# Reading a nanobody interface, change by change

The target is an EssD-like domain-containing protein, annotated to the type VII secretion system, from an unclassified Flavobacterium. Its site spans a strand, the loop that follows it, and neighbouring helices and loops.

Target sequence: MKKIFYFLFFLISVAMNAQNEPYDFSDLDTREKVISKAKTSSALQRNLLISEEFNGKDEFMNIVYITKEAAEKKLKIEERIIESLNQGKELSIQINPIYKGKSFVPEKIIIQISGDENFTEEILVW

Starting nanobody: DVQLVESGGGLVQPGGSLRLSCAASESIFSVYMSAWYRQGPGEQRELVAVILSPESIDYADSVKGRFTISRDNAKNMVYLLMSNLRPEDTAVYYCNRGPFDPWGQGTQVTVSS

The two are predicted to dock like this:
Amino acid sequence: MKKIFYFLFFLISVAMNAQNEPYDFSDLDTREKVISKAKTSSALQRNLLISEEFNGKDEFMNIVYITKEAAEKKLKIEERIIESLNQGKELSIQINPIYKGKSFVPEKIIIQISGDENFTEEILVW
Amino acid sequence: DVQLVESGGGLVQPGGSLRLSCAASESIFSVYMSAWYRQGPGEQRELVAVILSPESIDYADSVKGRFTISRDNAKNMVYLLMSNLRPEDTAVYYCNRGPFDPWGQGTQVTVSS
């Protein structure tokens, strides 16, 4: 039932936006291909998984390549978390990029907050 | 505060094998991604292997086909299986699991005739 509903929703979305195709990064199976794609296309941009506001460093292990839309959603979620921390809340924060197939572009990023607040945000990339 | 502990290094002859292990303490931030780096005498630290998911794995050209990175999520452990070792693989090996992980002391691998 849910799989059928999701399949029908995807088909309807594709039909309604024929010139606005879904991203497909399945062939970007090395970091070099992802970096090259980001240099030659606006489809992907460099992003820090742990942002500088959380003392994230500009280092290889903290670099992901995601869509502009995903980066914007991630920033808004991070701003909400920073507001809670500024209010003195104690939080445990988990950030997990989830990959599909051999791609070096995350399918999604899951942000899990626990402690004084408890919530999960999902950021779809492709 | 995260502490990374690399282990499994040692002295081995050319053609030999070693399995390196990496353990980490708990962290406020946790990520799946893991990597192994190495640093030879007087050299910069260089990436050897990276694992982003069970199917998204990349290696430096110099070790491809000889080294295997893996991860045990239940134990929060990362491994590097090194096979057919060569003298040029001699280095201190470090693991790194994310941007909040400070570098550990590393584990020495020495491949000598």

Numbering is sequential along each chain and follows no antibody scheme. All structures and shifts in binding here are computed, and none has been confirmed by measurement. Each candidate is compared with the parent sequence, the best design so far.

## 1. Two sites in CDR3

What happens to affinity with Asn96→His and Pro99→Gly? The binder's Asn96 grazes target Met61, and its Pro99 rests on target Ile50 and Asn62.

Predicted affinity falls, and no reliable pose emerges. Glycine may loosen a loop that proline braces, though either change could be responsible.

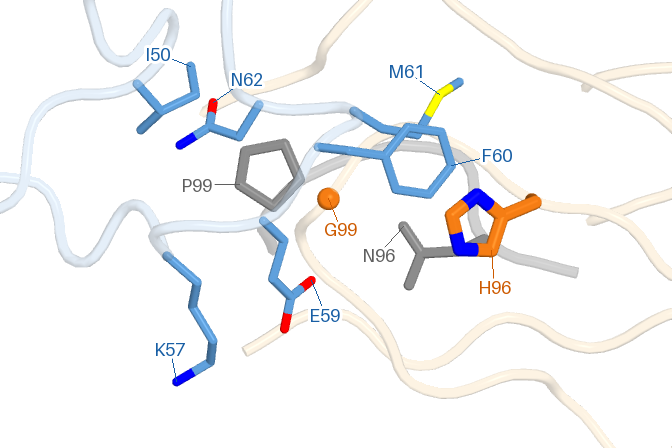
Asn96→His and Pro99→Gly near target Ile50, Met61 and Asn62, with old side chains gray, new ones orange and target residues blue. Here and below, any dashes link polar atoms that lie close in one sampled model; the description keeps to bonds found in a majority of the models.

## 2. Serines in CDR1 and CDR2

Is there any benefit from Ser30→Asp and Ser56→Ala? Binder Ser30 brushes target Asn96, while Ser56 lies against target Lys102 and Phe104 and hydrogen-bonds to the backbone of Gly101 and Ser103.

Yes, a large predicted benefit, and this becomes the parent sequence. Asp30 makes no lasting contact, and Ala56 keeps the packing without the hydrogen bonds. The pose shifts, bringing binder Val31 onto target Ile98 and binder Tyr32 onto target Asn96. Better seating may explain the gain, but neither change can claim it alone.

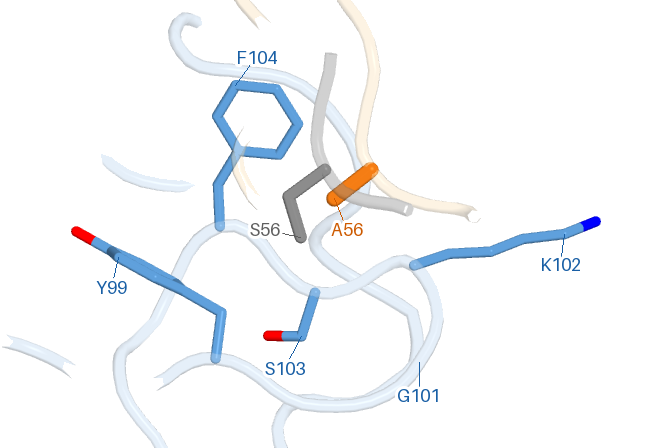
Ser56→Ala beside the target loop from Gly101 to Phe104.

## 3. A tyrosine and an aspartate

Would you regret ordering Tyr32→Leu with Asp58→Gly? Binder Tyr32 touches target Asn96. Binder Asp58 hydrogen-bonds to the target's Arg31 backbone and packs against Phe104, close to the like-charged Glu32.

Probably; predicted binding worsens. Leu32 still touches target Asn96, but Gly58 loses the hydrogen bond and most of the packing, perhaps outweighing any relief from repulsion.

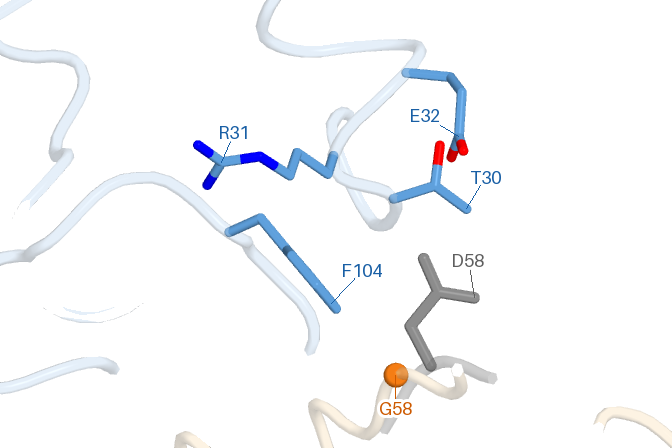
Asp58→Gly near target Arg31, Glu32 and Phe104.

## 4. The CDR1 hydroxyl

Does Tyr32→Phe, at the contact with target Asn96, make the binder stickier?

No, it is predicted to be about equally sticky. Phe32 has no consistent partner, suggesting that the tyrosine's contact contributes little.

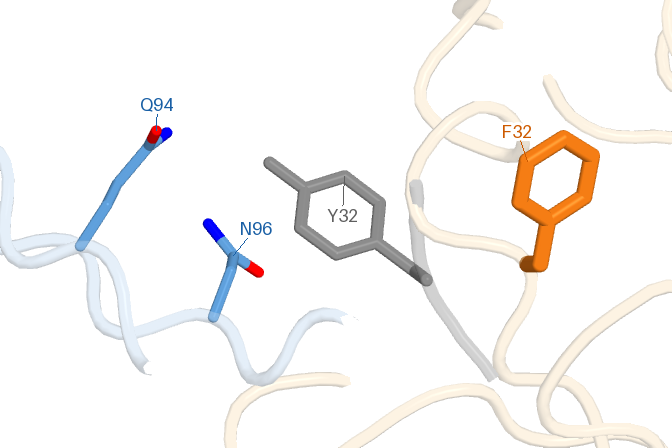
Tyr32→Phe near target Gln94 and Asn96.

## 5. Proline in CDR2

How does affinity respond to Ala56→Pro, where the binder meets target Lys102 and Phe104?

Predicted affinity falls sharply. Proline keeps both contacts, but binder Ser53 loses its hydrogen bond to the target's Gly101 backbone, and binder Glu55 leaves target Lys102. The rigid ring probably distorts CDR2.

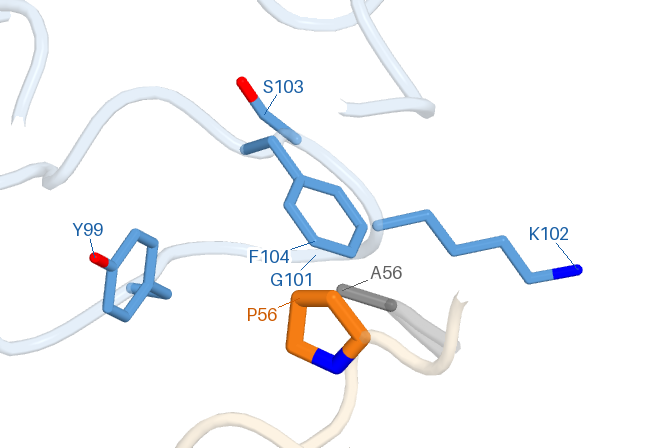
Ala56→Pro facing target Gly101, Lys102 and Phe104.

## 6. The CDR3 glycine

Does any benefit come from Gly98→Ile, at a binder residue that only skims target Met61?

None; it is a predicted liability. Isoleucine reaches target Leu49 and Pro97, but binder Phe100 loses target Gln94, and binder Trp103 loses target Met61. The added bulk seems to displace its neighbours.

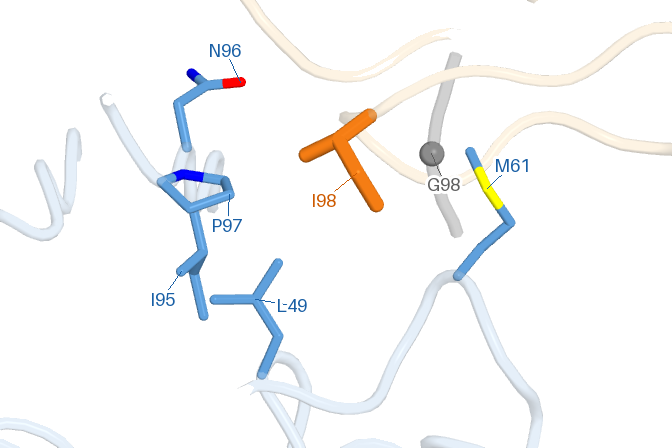
Gly98→Ile among target Leu49, Met61 and Pro97.

## 7. Methionine in CDR2

Would you regret Ala56→Met, which puts a long, flexible side chain where alanine touches target Lys102 and Phe104?

Probably; predicted binding is far worse, with no convincing pose. There is likely too little room beside the target loop.

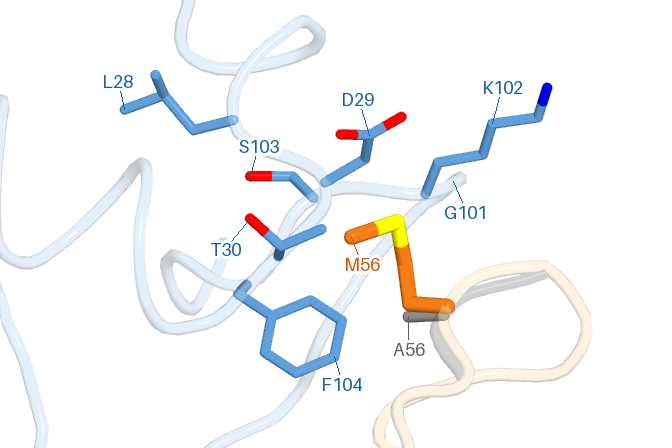
Ala56→Met laid onto the parent's pose, near target Thr30, Lys102 and Phe104.

## 8. Two polar replacements

Do Ala56→Glu and Phe100→Gln make the binder stickier? Its Ala56 adjoins target Lys102 and Phe104, and its Phe100 covers target Ile50, Gln94 and Ile95.

No, it is predicted to be much less sticky, and no pose is trustworthy. Glutamate may crowd the loop despite the nearby lysine, and glutamine may suit the isoleucines poorly.

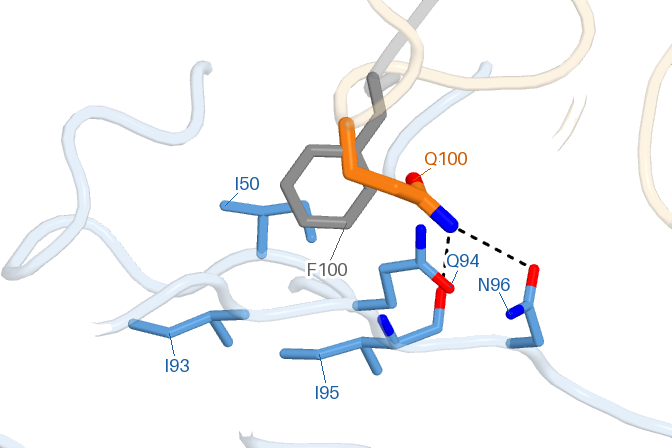
Phe100→Gln near target Ile50, Gln94 and Ile95.

## 9. An isomer and a ring

What happens to affinity with Leu52→Ile and Gly98→Phe? Binder Leu52 packs against target Tyr99 and Phe104, while Gly98 grazes target Met61.

Predicted affinity drops steeply. Ile52 keeps both partners, and Phe98 settles on target Met61 as binder Trp103 loses it. Crowding at 98 is again plausible, though Ile52 may share the blame.

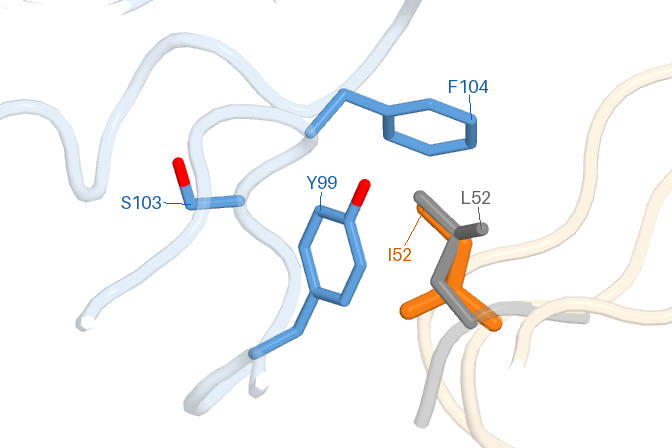
Leu52→Ile beside target Tyr99 and Phe104.

## 10. Valine in CDR2

Is there any benefit from Leu52→Val, a shortening of the side chain against target Tyr99 and Phe104?

The prediction shows neither benefit nor harm, so leucine stays. Valine still reaches both rings, which apparently suffices.

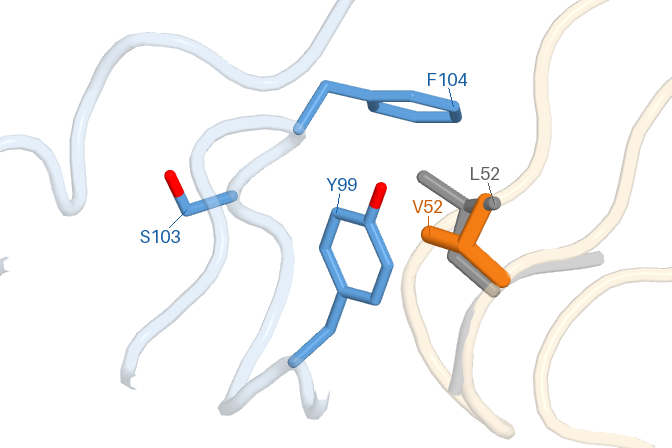
Leu52→Val next to target Tyr99 and Phe104.

## 11. A hydroxyl in CDR2

Would you regret ordering Ala56→Thr, at the contact with target Lys102 and Phe104?

Probably; predicted binding gets much worse. Threonine keeps those contacts and hydrogen-bonds to the target's Gly101 backbone, yet binder Pro99 loses target Leu49 and binder Trp103 loses target Met61. A local bond apparently cannot pay for a disturbed fit elsewhere.

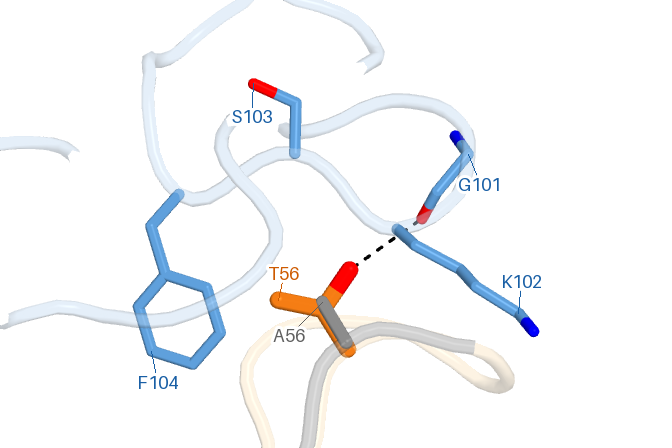
Ala56→Thr near target Gly101, Lys102 and Phe104.

## 12. Tyrosine and serine

Is the binder stickier with Ala56→Tyr and Pro99→Ser? Its Ala56 meets target Lys102 and Phe104, and its Pro99 nestles among target Leu49, Ile50, Met61 and Asn62.

No, it is predicted to be far less sticky and finds no dependable pose. Bulk at 56 and the loss of proline's packing are both suspects.

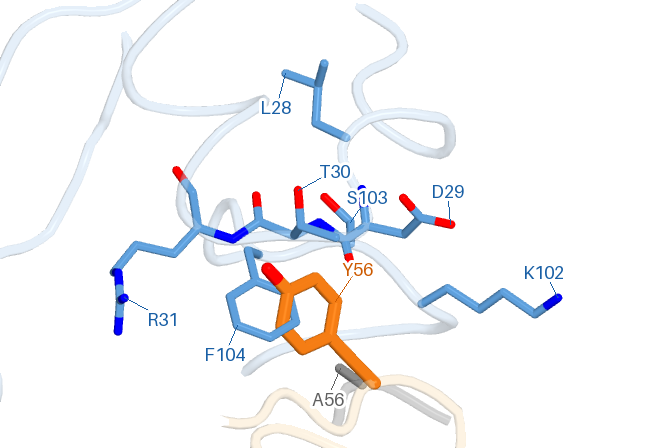
Ala56→Tyr superimposed on the parent's pose, near target Thr30, Lys102 and Phe104.

## 13. The CDR1 valine

What does Val31→Leu do to affinity, given that binder Val31 leans on target Ile98?

Predicted affinity holds steady, so valine stays. Leucine makes the same hydrophobic contact, and the extra carbon seems to add nothing.

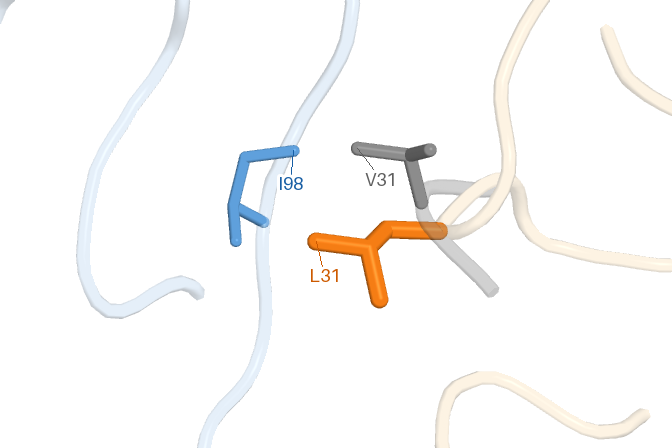
Val31→Leu against target Ile98.

## 14. Lysine and valine

Do Leu52→Lys and Ala56→Val bring any benefit? Both original residues touch target Phe104, with Leu52 also on Tyr99 and Ala56 on Lys102.

None; the pair is a predicted liability. Val56 keeps its partners, but Lys52 loses target Phe104, and binder Ser53 loses its bond to target Gly101. These losses may outweigh a new salt bridge between binder Asp58 and target Arg31.

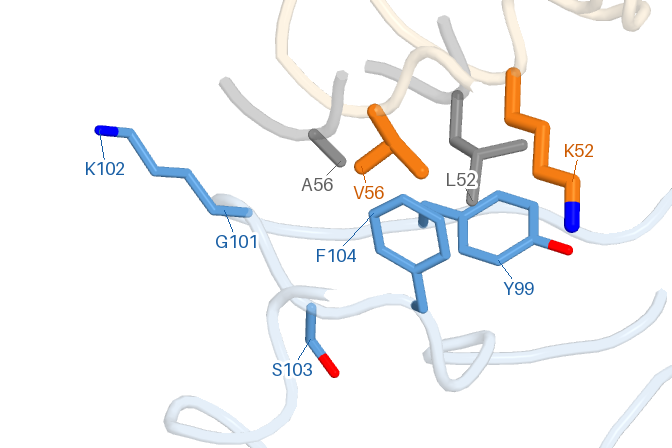
Leu52→Lys and Ala56→Val beside target Tyr99, Lys102 and Phe104.

## 15. Two leucines

Would you regret Ala56→Leu with Phe100→Leu? Binder Ala56 touches target Lys102 and Phe104, and binder Phe100 spans target Ile50, Gln94 and Ile95.

Probably; predicted binding is far worse. Leu56 adds target Tyr99 and Ser103, while Leu100 retains only target Ile50. The pose moves, and binder Val31, Tyr32 and Ser53 all lose contacts, so the extra packing at 56 may come at the expense of overall fit.

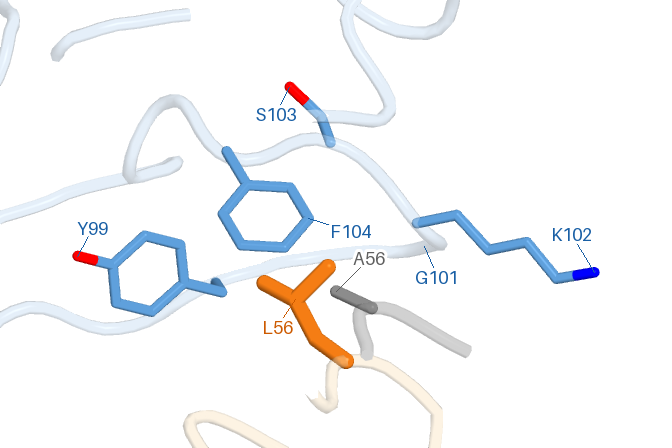
Ala56→Leu along target Tyr99, Lys102, Ser103 and Phe104.

## 16. Two branched replacements

Do Leu52→Ile and Ile57→Thr make the binder stickier? Its Leu52 lies against target Tyr99 and Phe104, and Ile57 just brushes the latter.

No, it is predicted to be much less sticky. Ile52 keeps its partners and Thr57 stays peripheral, while binder Asn96 and Trp103 lose target Met61. The local contacts do not explain so large a drop.

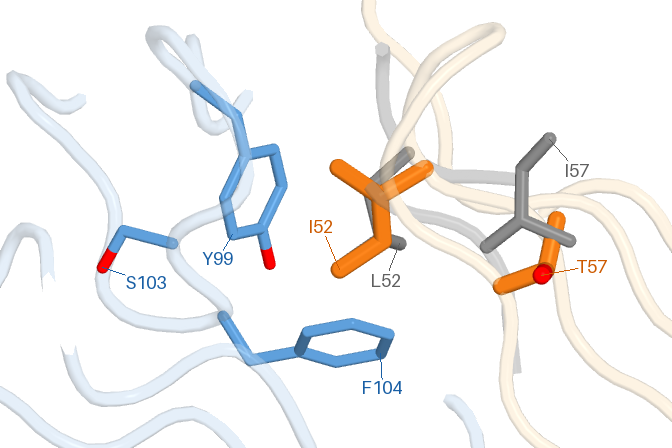
Leu52→Ile and Ile57→Thr near target Tyr99 and Phe104.

## 17. A methyl group in CDR2

What happens to affinity with Ser53→Thr? Binder Ser53 touches target Tyr99 and hydrogen-bonds to the Gly101 backbone.

Predicted affinity rises, making this the parent sequence. Threonine preserves both interactions and also packs against target Lys100, while binder Tyr32 reaches target Ile98. The methyl probably fills spare space without sacrificing the hydrogen bond.

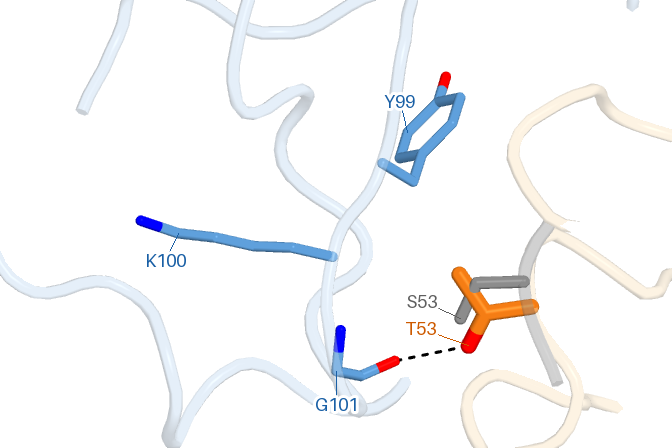
Ser53→Thr beside target Tyr99, Lys100 and Gly101.

## 18. Methionine in CDR1

Is there any benefit from Tyr32→Met, where the binder now touches target Asn96 and Ile98?

Yes, a predicted benefit, and the change is kept. Methionine has the same partners, and binder Phe100 gains target Ile93. A flexible chain may fit this strand better than a ring, though the contacts alone do not settle it.

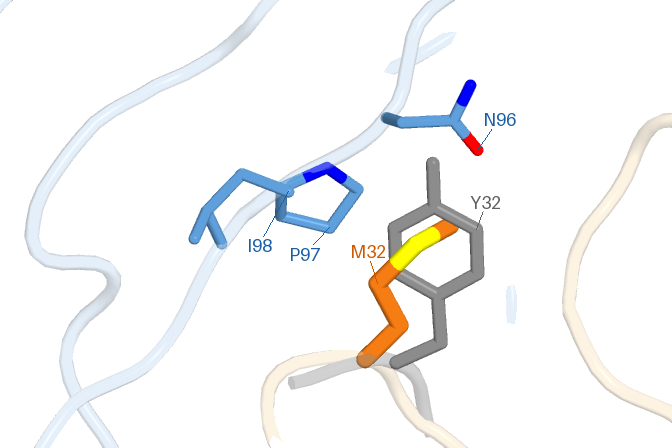
Tyr32→Met over target Asn96, Pro97 and Ile98.

## What this target wants

The best design carries Ser30→Asp, Tyr32→Met, Ser53→Thr and Ser56→Ala. It is predicted to bind far better than the start, with a confidently modelled interface.

Final sequence: DVQLVESGGGLVQPGGSLRLSCAASESIFDVMMSAWYRQGPGEQRELVAVILTPEAIDYADSVKGRFTISRDNAKNMVYLLMSNLRPEDTAVYYCNRGPFDPWGQGTQVTVSS

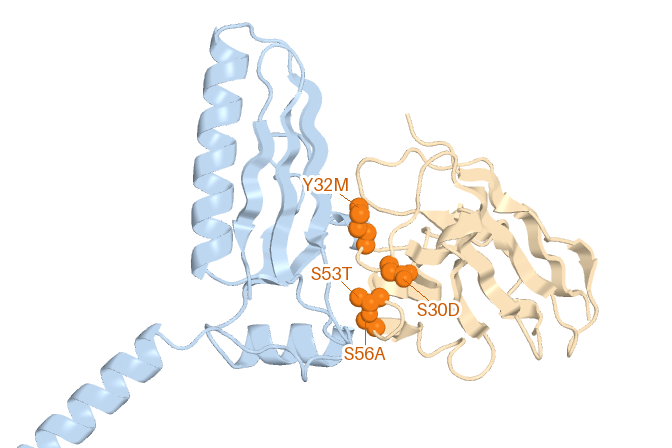
The final complex, with the target pale blue, the binder pale orange and side chains that differ from the start as orange spheres.

The predictions favor a close fit between CDR2 and the target loop from Tyr99 to Phe104. On the binder, that means leucine or valine at 52, threonine at 53 to bond with the loop's backbone, and a small alanine at 56. Binder Asp58 adds a hydrogen bond to the target's Arg31 backbone.

Along the target strand, they favor valine or leucine at binder position 31 and methionine at 32, both against target Ile98. In CDR3, they favor keeping Gly98, with Pro99 and Phe100 covering the largely hydrophobic surface around target Ile50, although those two were only replaced alongside other changes. Binder Met33, Tyr37, Leu47, Val50 and Trp103, never varied, cover target Phe60 and Met61.

Avoid anything larger than alanine at binder position 56 and bulk at 98, and be wary of isoleucine at 52, which appears only in pairs that fare much worse. In these predictions, a new contact is seldom worth having if it unseats the rest of the interface.